Mutating an antibody Fv against a Microcystis head-tail joining protein

The starting design is an antibody Fv that sits against a head-tail joining protein from Microcystis, mainly through its heavy chain. All structures and binding effects described here come from computation, not laboratory measurement.

Target sequence: MLNENLDTFLDLDHFAVTATLGNVAVKVIFDDTFAAFELGAEGRSITAFGKSSDLINVSHGDGIEVNGIDYVVVGVQPQGDGAFTLLILKQQ

Starting design: VH: EVQLQQSGPELVKPGASVKISCKASGYSFNYYYMNWVKQSHGKNLEWIGLIFPLNRRTRYNQKFKGKATLTVDKSSRTAYMELLSLTSEDSAVYYCARSEPFESPFDVWGAGTTVTVSS VL: DIQMTQTTSSLSASLGDRVTISCRASQDIDNNLHWYQQKPDGTVNLLIFYADKLESGVPSRFSGSGSGTDYSLTISNLEQEDIATYFCQQLYSLPYTFGGGTKLEIK

Predicted structure:
């Protein structure tokens, strides 16, 4: 059995993966181990970080699929000067 | 007004370590990659790696794994690179350079830090 | 790793000349090719991104062209401040790689 280089499959932009919002594919930086100090949380948060232009229609309660796993959006936070959006996710 | 201010020149002995800094100002530090680049003999540029301050994740050029370690301090908006087990081949100018996530060029560079390894 | 080749390592030209600096990638990099200027004091500036897009504040006498594996930087109406070394870079795949540089001198 040949081992695939998984970094090649997941490295569309270094850390980015393709996520699915409804029927639309978007690039996000996905993190399921992040302890988000900026969020006021002290535990782990599941997050997806992307361009605001790609995430413009995302609302609390929307579904997002990443790596074959379904999540629900529980937070939408503009970042930087508004060019980026941080989605706070919960696994369904 | 985006600026990257790098620490001053370093003269170090073989076998030692050095940690150089890159202090960012004028932009939202957490949301941009910080890249590091080595320039040998005033000519050859080599990409060392990058760090994303938001989540502290790193990517390294395989050539520099075990040689370079990239870290950040979010509160001081400062990126660091530590070089280990220095040899004369590590004598170079080292640059930090910012890039936006999602396939963006290096749009802002620091002035460089000269590291000289001599006995 | 993707090799970036600048076959001309140094170039001498007169003020007002038009010069072209070439860069070749070892594989197709889908215009993910960028040009940097390094001044003699070591200062590095982005000039051109995605093969042909001019960075804000860069004089229009700089232009980029090419596709696939073959790319060029053109400087028209050469000025004294254009004395520098010019590097191409690919951001198509990790590790990122640079060309060997082309040093431009004004005669």

Numbering runs sequentially along each chain, without an antibody numbering scheme. Heavy-chain Phe102, in CDR-H3, lies among the target's Asp13, Ala16, Lys27, Val28, Ile29, Phe49, Gly50, Lys51 and Phe84. Heavy-chain Tyr33, Leu50 and Arg59 gather around the target's loop residues His14 and Phe15, while heavy-chain Tyr31, Phe52 and Leu54 rest on its strand residue Phe49. Each mutant is built from, and compared with, the best design so far, called the incumbent.

1. What happens on changing heavy-chain phenylalanine 102 to tyrosine? Result: Predicted affinity falls sharply, and the starting design stays. Phe102 lies against the target's Ile29, Phe49 and their neighbors, with a backbone hydrogen bond to Asp13. The mutant cannot be placed reliably, so its contacts are unknown, but an added hydroxyl may be costly in such close, partly hydrophobic surroundings.

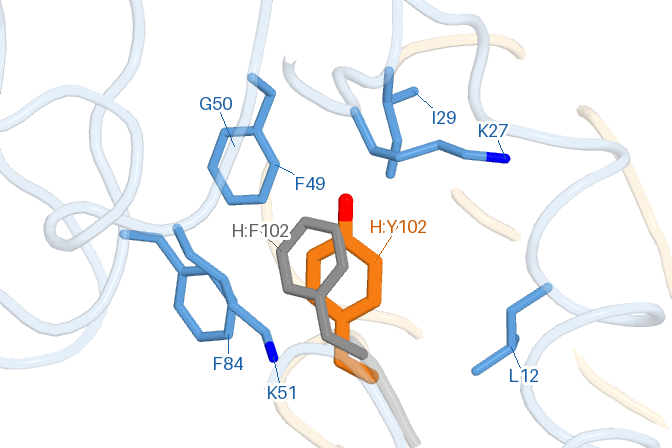
Heavy-chain phenylalanine 102 to tyrosine, with the old side chain gray, the new one orange, and target residues including Ile29, Phe49 and Phe84 blue. Each close-up shows one of several predicted models, with close polar atoms joined by dashes; the discussion ignores those that don't recur across predictions.

2. How does light-chain tyrosine 96 to aspartate, in CDR-L3, fare? Result: Predicted binding is stronger, and this mutant becomes the incumbent. Tyr96 packs against the target's His14 and hydrogen-bonds to it, whereas Asp96 only grazes it. Heavy-chain Tyr33 gains contact with the target's Ile29. Removing the ring may let the heavy chain settle differently, though the contacts do not clearly explain the gain.

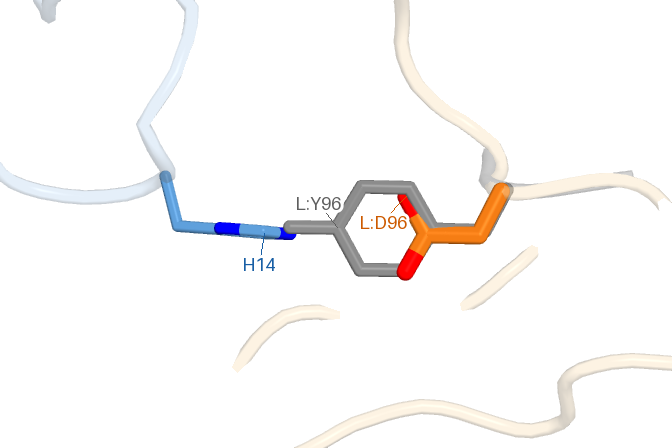
Light-chain tyrosine 96 to aspartate, with the target's His14.

3. What is the effect of heavy-chain arginine 59 to serine, in CDR-H2? Result: Predicted affinity is about the same, so the incumbent remains. Arg59 hydrogen-bonds to the backbone of the target's His14 and lies against His14 and Phe15. Serine touches both and also hydrogen-bonds to His14, suggesting that a small polar group is enough.

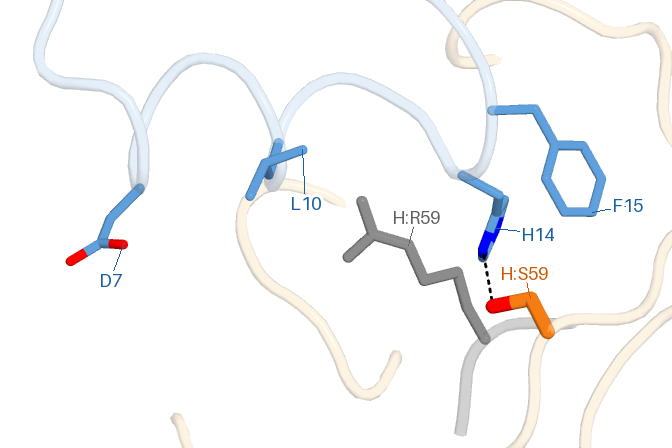
Heavy-chain arginine 59 to serine, with the target's Asp7, His14 and Phe15.

4. What about light-chain tyrosine 92 to histidine, in CDR-L3? Result: Predicted binding hardly changes, and the mutation is not kept. Tyr92 only brushes the target's Leu12, and histidine makes no lasting contact. There seems to be little to lose at this edge of the interface.

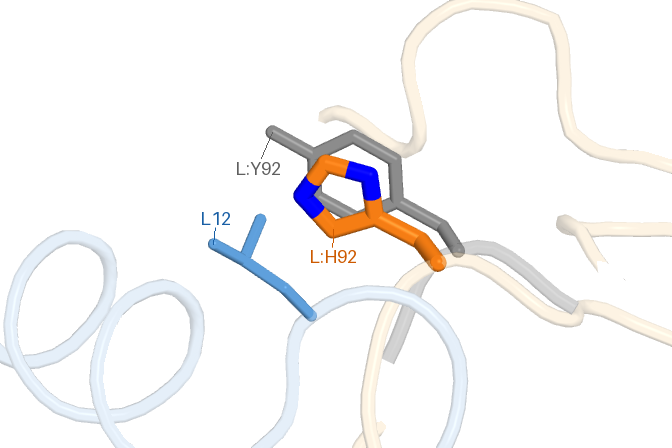
Light-chain tyrosine 92 to histidine, with the target's Leu12.

5. What follows from heavy-chain serine 28 to glutamate, in CDR-H1? Result: The mutant is predicted to bind about as tightly as the incumbent, which stays. The longer glutamate rests on the target's Gly80, which serine scarcely reaches. It finds no charged partner, which may be why the added contact counts for little.

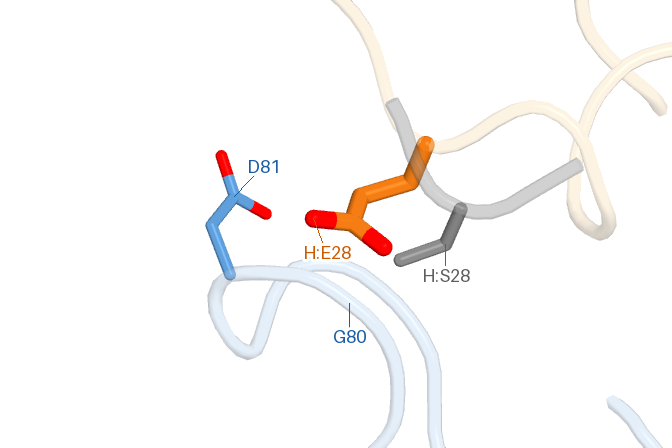
Heavy-chain serine 28 to glutamate, with the target's Gly80 and Asp81.

6. How do heavy-chain phenylalanine 102 to serine and glutamate 103 to tyrosine work together? Result: The pair is predicted to destabilize the complex severely and is dropped. In the incumbent, both backbones hydrogen-bond to the target's Asp13, and Glu103 forms a salt bridge with its Lys27. No dependable binding position emerges for the mutant. Serine would leave the ring's space largely empty and tyrosine removes a charge, but their effects cannot be separated.

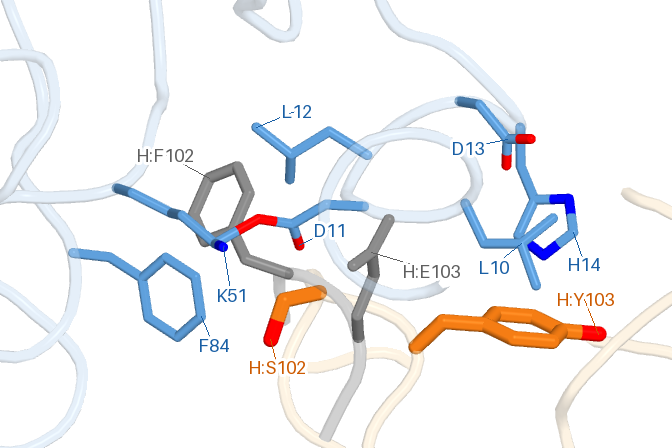
Heavy-chain phenylalanine 102 to serine and glutamate 103 to tyrosine, with the target's Asp13, His14, Lys51 and Phe84.

7. And heavy-chain phenylalanine 52 to tryptophan with glutamate 103 to arginine? Result: Predicted binding is weaker, so neither is kept. Trp52, in CDR-H2, retains phenylalanine's contacts with the target's Phe15, Ile29 and Phe49. Arg103 lies against the target's Leu12 and Asp13, but trades the salt bridge for a positive charge near Lys27. Heavy-chain Phe102 also loses touch with the target's Phe84. Repulsion is a plausible cause, although the larger ring could contribute.

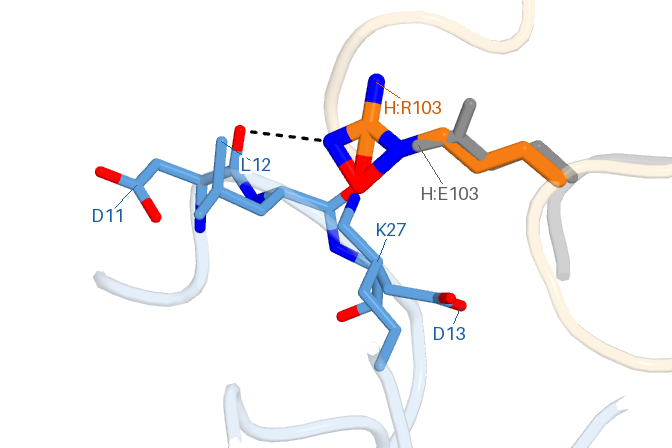
Heavy-chain glutamate 103 to arginine, with the target's Leu12, Asp13 and Lys27.

8. What does heavy-chain tyrosine 31 to proline do in CDR-H1? Result: Predicted affinity rises, making this the new incumbent. Proline keeps tyrosine's packing on the target's Phe49 and Gln79 but gives up the hydrogen bond to Gln79. Heavy-chain Pro101 now reaches Phe49, while heavy-chain Tyr33 leaves the target's His14. A compact, rigid residue may steady the loop and let its neighbors approach Phe49.

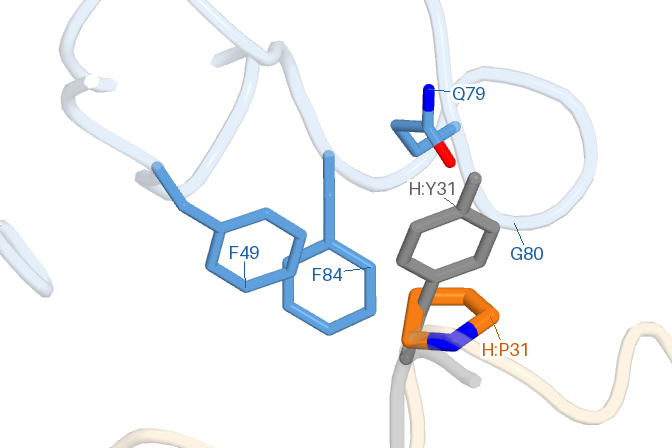
Heavy-chain tyrosine 31 to proline, with the target's Phe49, Gln79, Gly80 and Phe84.

9. What comes of heavy-chain phenylalanine 102 to lysine? Result: The mutant is predicted to bind far more weakly and is set aside. Its position on the target is uncertain. Lysine would replace a flat hydrophobic ring with a flexible, positively charged side chain beside the target's Lys27 and Lys51, probably both spoiling the packing and adding repulsion.

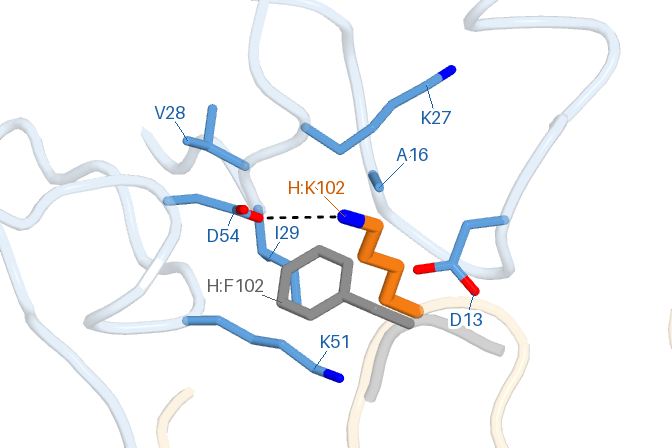
Heavy-chain phenylalanine 102 to lysine, with the target's Lys27, Ile29, Lys51 and Asp54.

10. How does heavy-chain tyrosine 32 to leucine, paired with leucine 54 to aspartate, compare? Result: Predicted affinity drops steeply, and the incumbent holds. Leu32, in CDR-H1, still touches the target's Phe84, as tyrosine does. Asp54, in CDR-H2, loses leucine's packing on the target's Phe49 and finds no stable partner. A short acid probably suits this aromatic surface poorly, but either mutation could be responsible.

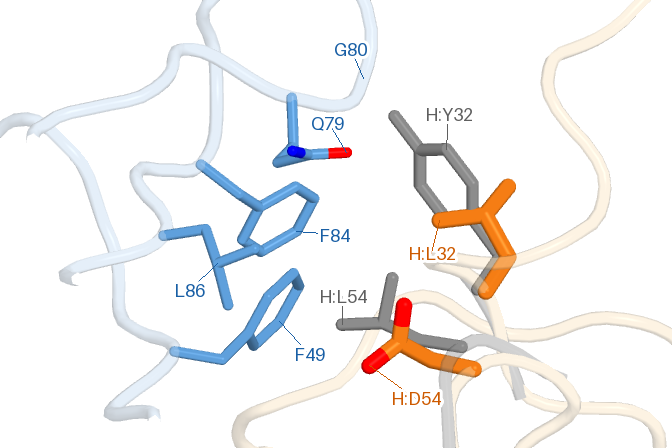
Heavy-chain tyrosine 32 to leucine and leucine 54 to aspartate, with the target's Phe49, Phe84 and Leu86.

11. What happens with heavy-chain tyrosine 33 to phenylalanine, in CDR-H1? Result: Predicted binding is essentially unchanged, and tyrosine stays. Phenylalanine gives up the hydrogen bond and packing with the target's Asp13, keeps Phe15 and Ile29, and adds His14. Heavy-chain Phe52 loses contact with Phe15. The hydroxyl appears dispensable.

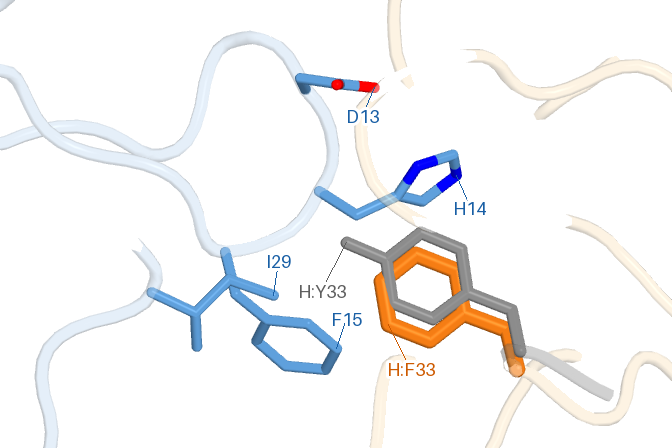
Heavy-chain tyrosine 33 to phenylalanine, with the target's Asp13, His14, Phe15 and Ile29.

12. What if heavy-chain arginine 57 to lysine accompanies phenylalanine 102 to tyrosine? Result: Predicted affinity falls, and both are discarded. Lys57, in CDR-H2, preserves arginine's packing on the target's Phe15 and hydrogen bond to the Phe30 backbone, and also touches Asp31. This time Tyr102 occupies the site, hydrogen-bonding to the backbone of the target's Ile29 and Phe49 but losing Val28. Heavy-chain Glu103 gains a backbone hydrogen bond to the target's Asp13. Given the first mutant, tyrosine is the likelier cause; its new bonds may not repay the cost of burying a hydroxyl.

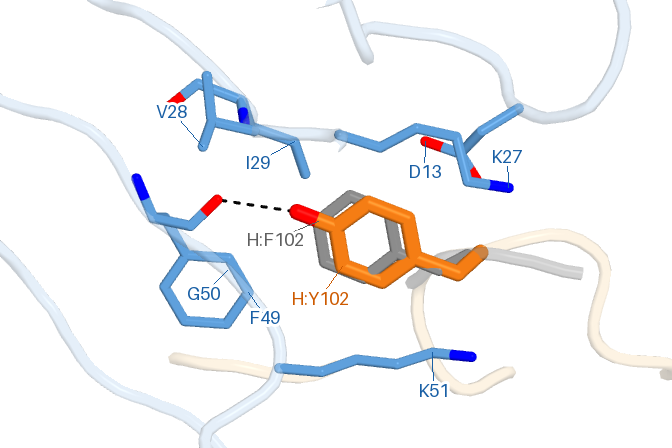
Heavy-chain phenylalanine 102 to tyrosine, with the target's Val28, Ile29 and Phe49.

13. How do heavy-chain arginine 57 to serine and light-chain leucine 94 to lysine fare? Result: Predicted affinity stays level, and neither is carried forward. Ser57 still touches the target's Phe15 but loses the hydrogen bond to the Phe30 backbone. Lys94, in CDR-L3, lies against the target's His14 as leucine does. Both positions seem tolerant, unless the effects cancel.

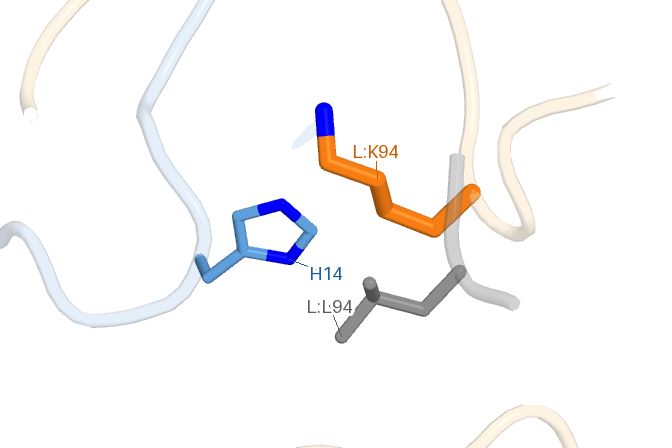
Light-chain leucine 94 to lysine, with the target's His14.

14. What about heavy-chain tyrosine 33 to leucine? Result: This mutation is predicted to destabilize the complex and is not kept. Leucine holds on to the target's Phe15 but loses Asp13 and Ile29. Heavy-chain Trp47 leaves the target's His14, and heavy-chain Phe102 loses its backbone hydrogen bond to Asp13. Heavy-chain Arg59 gains a salt bridge with the target's Asp11, but heavy-chain Glu103 presses against the like-charged Asp13. Since phenylalanine is tolerated, the aromatic ring is probably what matters.

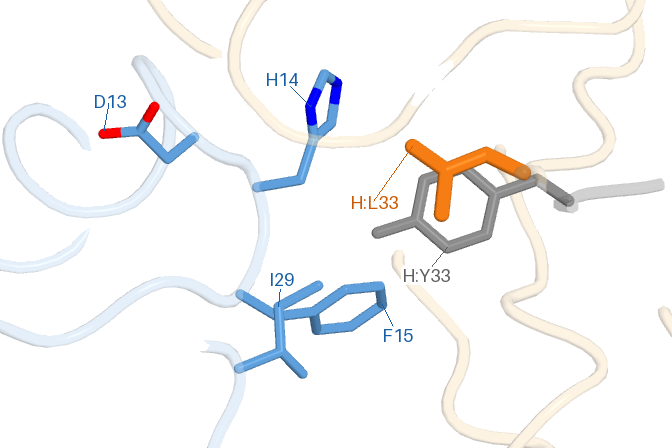
Heavy-chain tyrosine 33 to leucine, with the target's Asp13, Phe15 and Ile29.

15. What follows from heavy-chain leucine 54 to arginine with proline 105 to tyrosine? Result: The mutant is predicted to bind more tightly and becomes the incumbent. Arg54 keeps leucine's contact with the target's Phe49, reaches Leu86 and forms a salt bridge with Asp31. Heavy-chain Tyr32 gains packing and a hydrogen bond at the backbone of the target's Gly80, and heavy-chain Tyr33 regains His14. Arginine's long stem and charged tip suit this mixed surface. Position 105, in CDR-H3, has no persistent target contact before or after, but could act through loop shape, so the credit cannot be assigned.

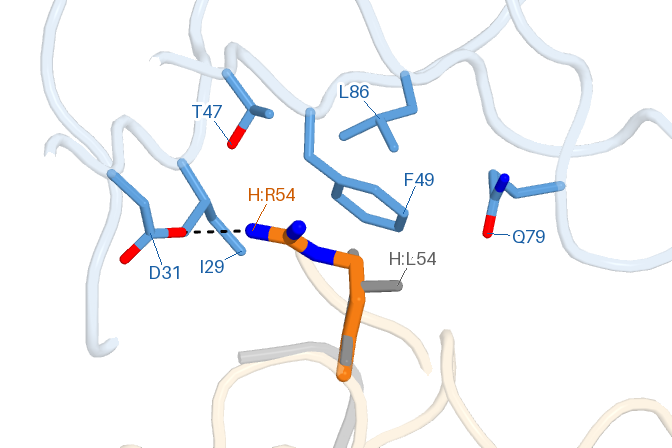
Heavy-chain leucine 54 to arginine, with the target's Asp31, Phe49 and Leu86.

16. What does heavy-chain arginine 59 to asparagine do? Result: Predicted binding is much the same, and the incumbent stays. Asparagine no longer packs on the target's His14, but still hydrogen-bonds to it and touches Phe15. As with serine, a shorter polar residue seems sufficient.

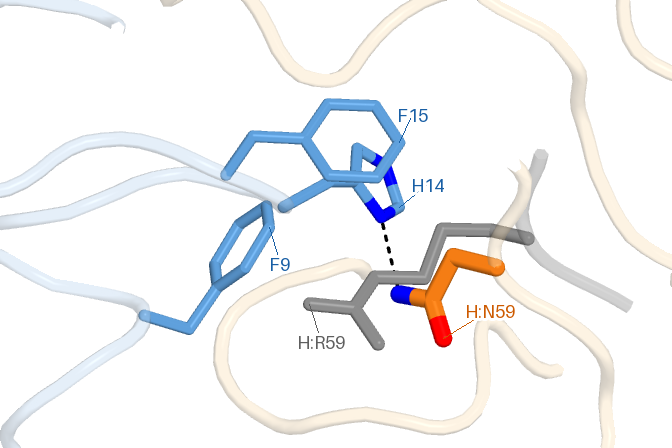
Heavy-chain arginine 59 to asparagine, with the target's His14 and Phe15.

The best design overall is mutant 15, which carries light-chain Asp96 and heavy-chain Pro31, Arg54 and Tyr105. Its interface is modelled with confidence, and its predicted binding is far stronger than the starting design's.

Final design: VH: EVQLQQSGPELVKPGASVKISCKASGYSFNPYYMNWVKQSHGKNLEWIGLIFPRNRRTRYNQKFKGKATLTVDKSSRTAYMELLSLTSEDSAVYYCARSEPFESYFDVWGAGTTVTVSS VL: DIQMTQTTSSLSASLGDRVTISCRASQDIDNNLHWYQQKPDGTVNLLIFYADKLESGVPSRFSGSGSGTDYSLTISNLEQEDIATYFCQQLYSLPDTFGGGTKLEIK

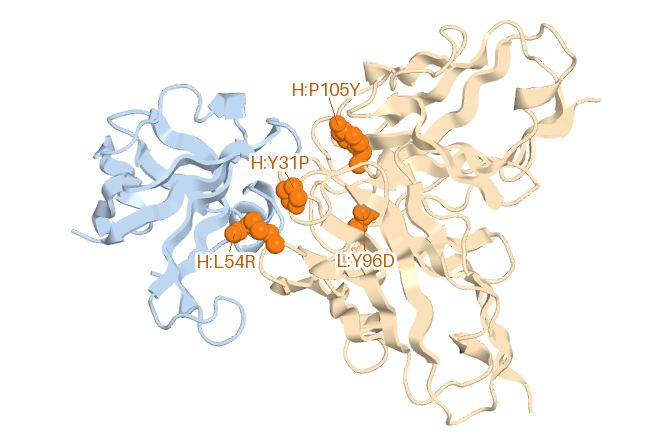
The whole final complex, with the target pale blue, the binder pale orange, and side chains that differ from the start as orange spheres.

The predictions favor, above all, phenylalanine at heavy-chain 102, set against the target's Ile29 and Phe49 between Lys27 and Lys51. They also favor an aromatic ring at heavy-chain 33, spanning the target's Phe15 and Ile29, and compact proline at heavy-chain 31 against Phe49. On the evidence of paired mutations, they lean toward arginine at heavy-chain 54, reaching the target's Asp31, and glutamate at heavy-chain 103, near its lysines. At light-chain 96, beside the target's His14, aspartate is preferred to tyrosine. Heavy-chain 59 accepts varied polar residues, while heavy-chain 28 and light-chain 92 appear to matter little.

The predictions argue against polar or charged replacements at heavy-chain 102, even tyrosine, and against leucine at heavy-chain 33. More tentatively, they discourage an acid at heavy-chain 54 and a positive charge at heavy-chain 103.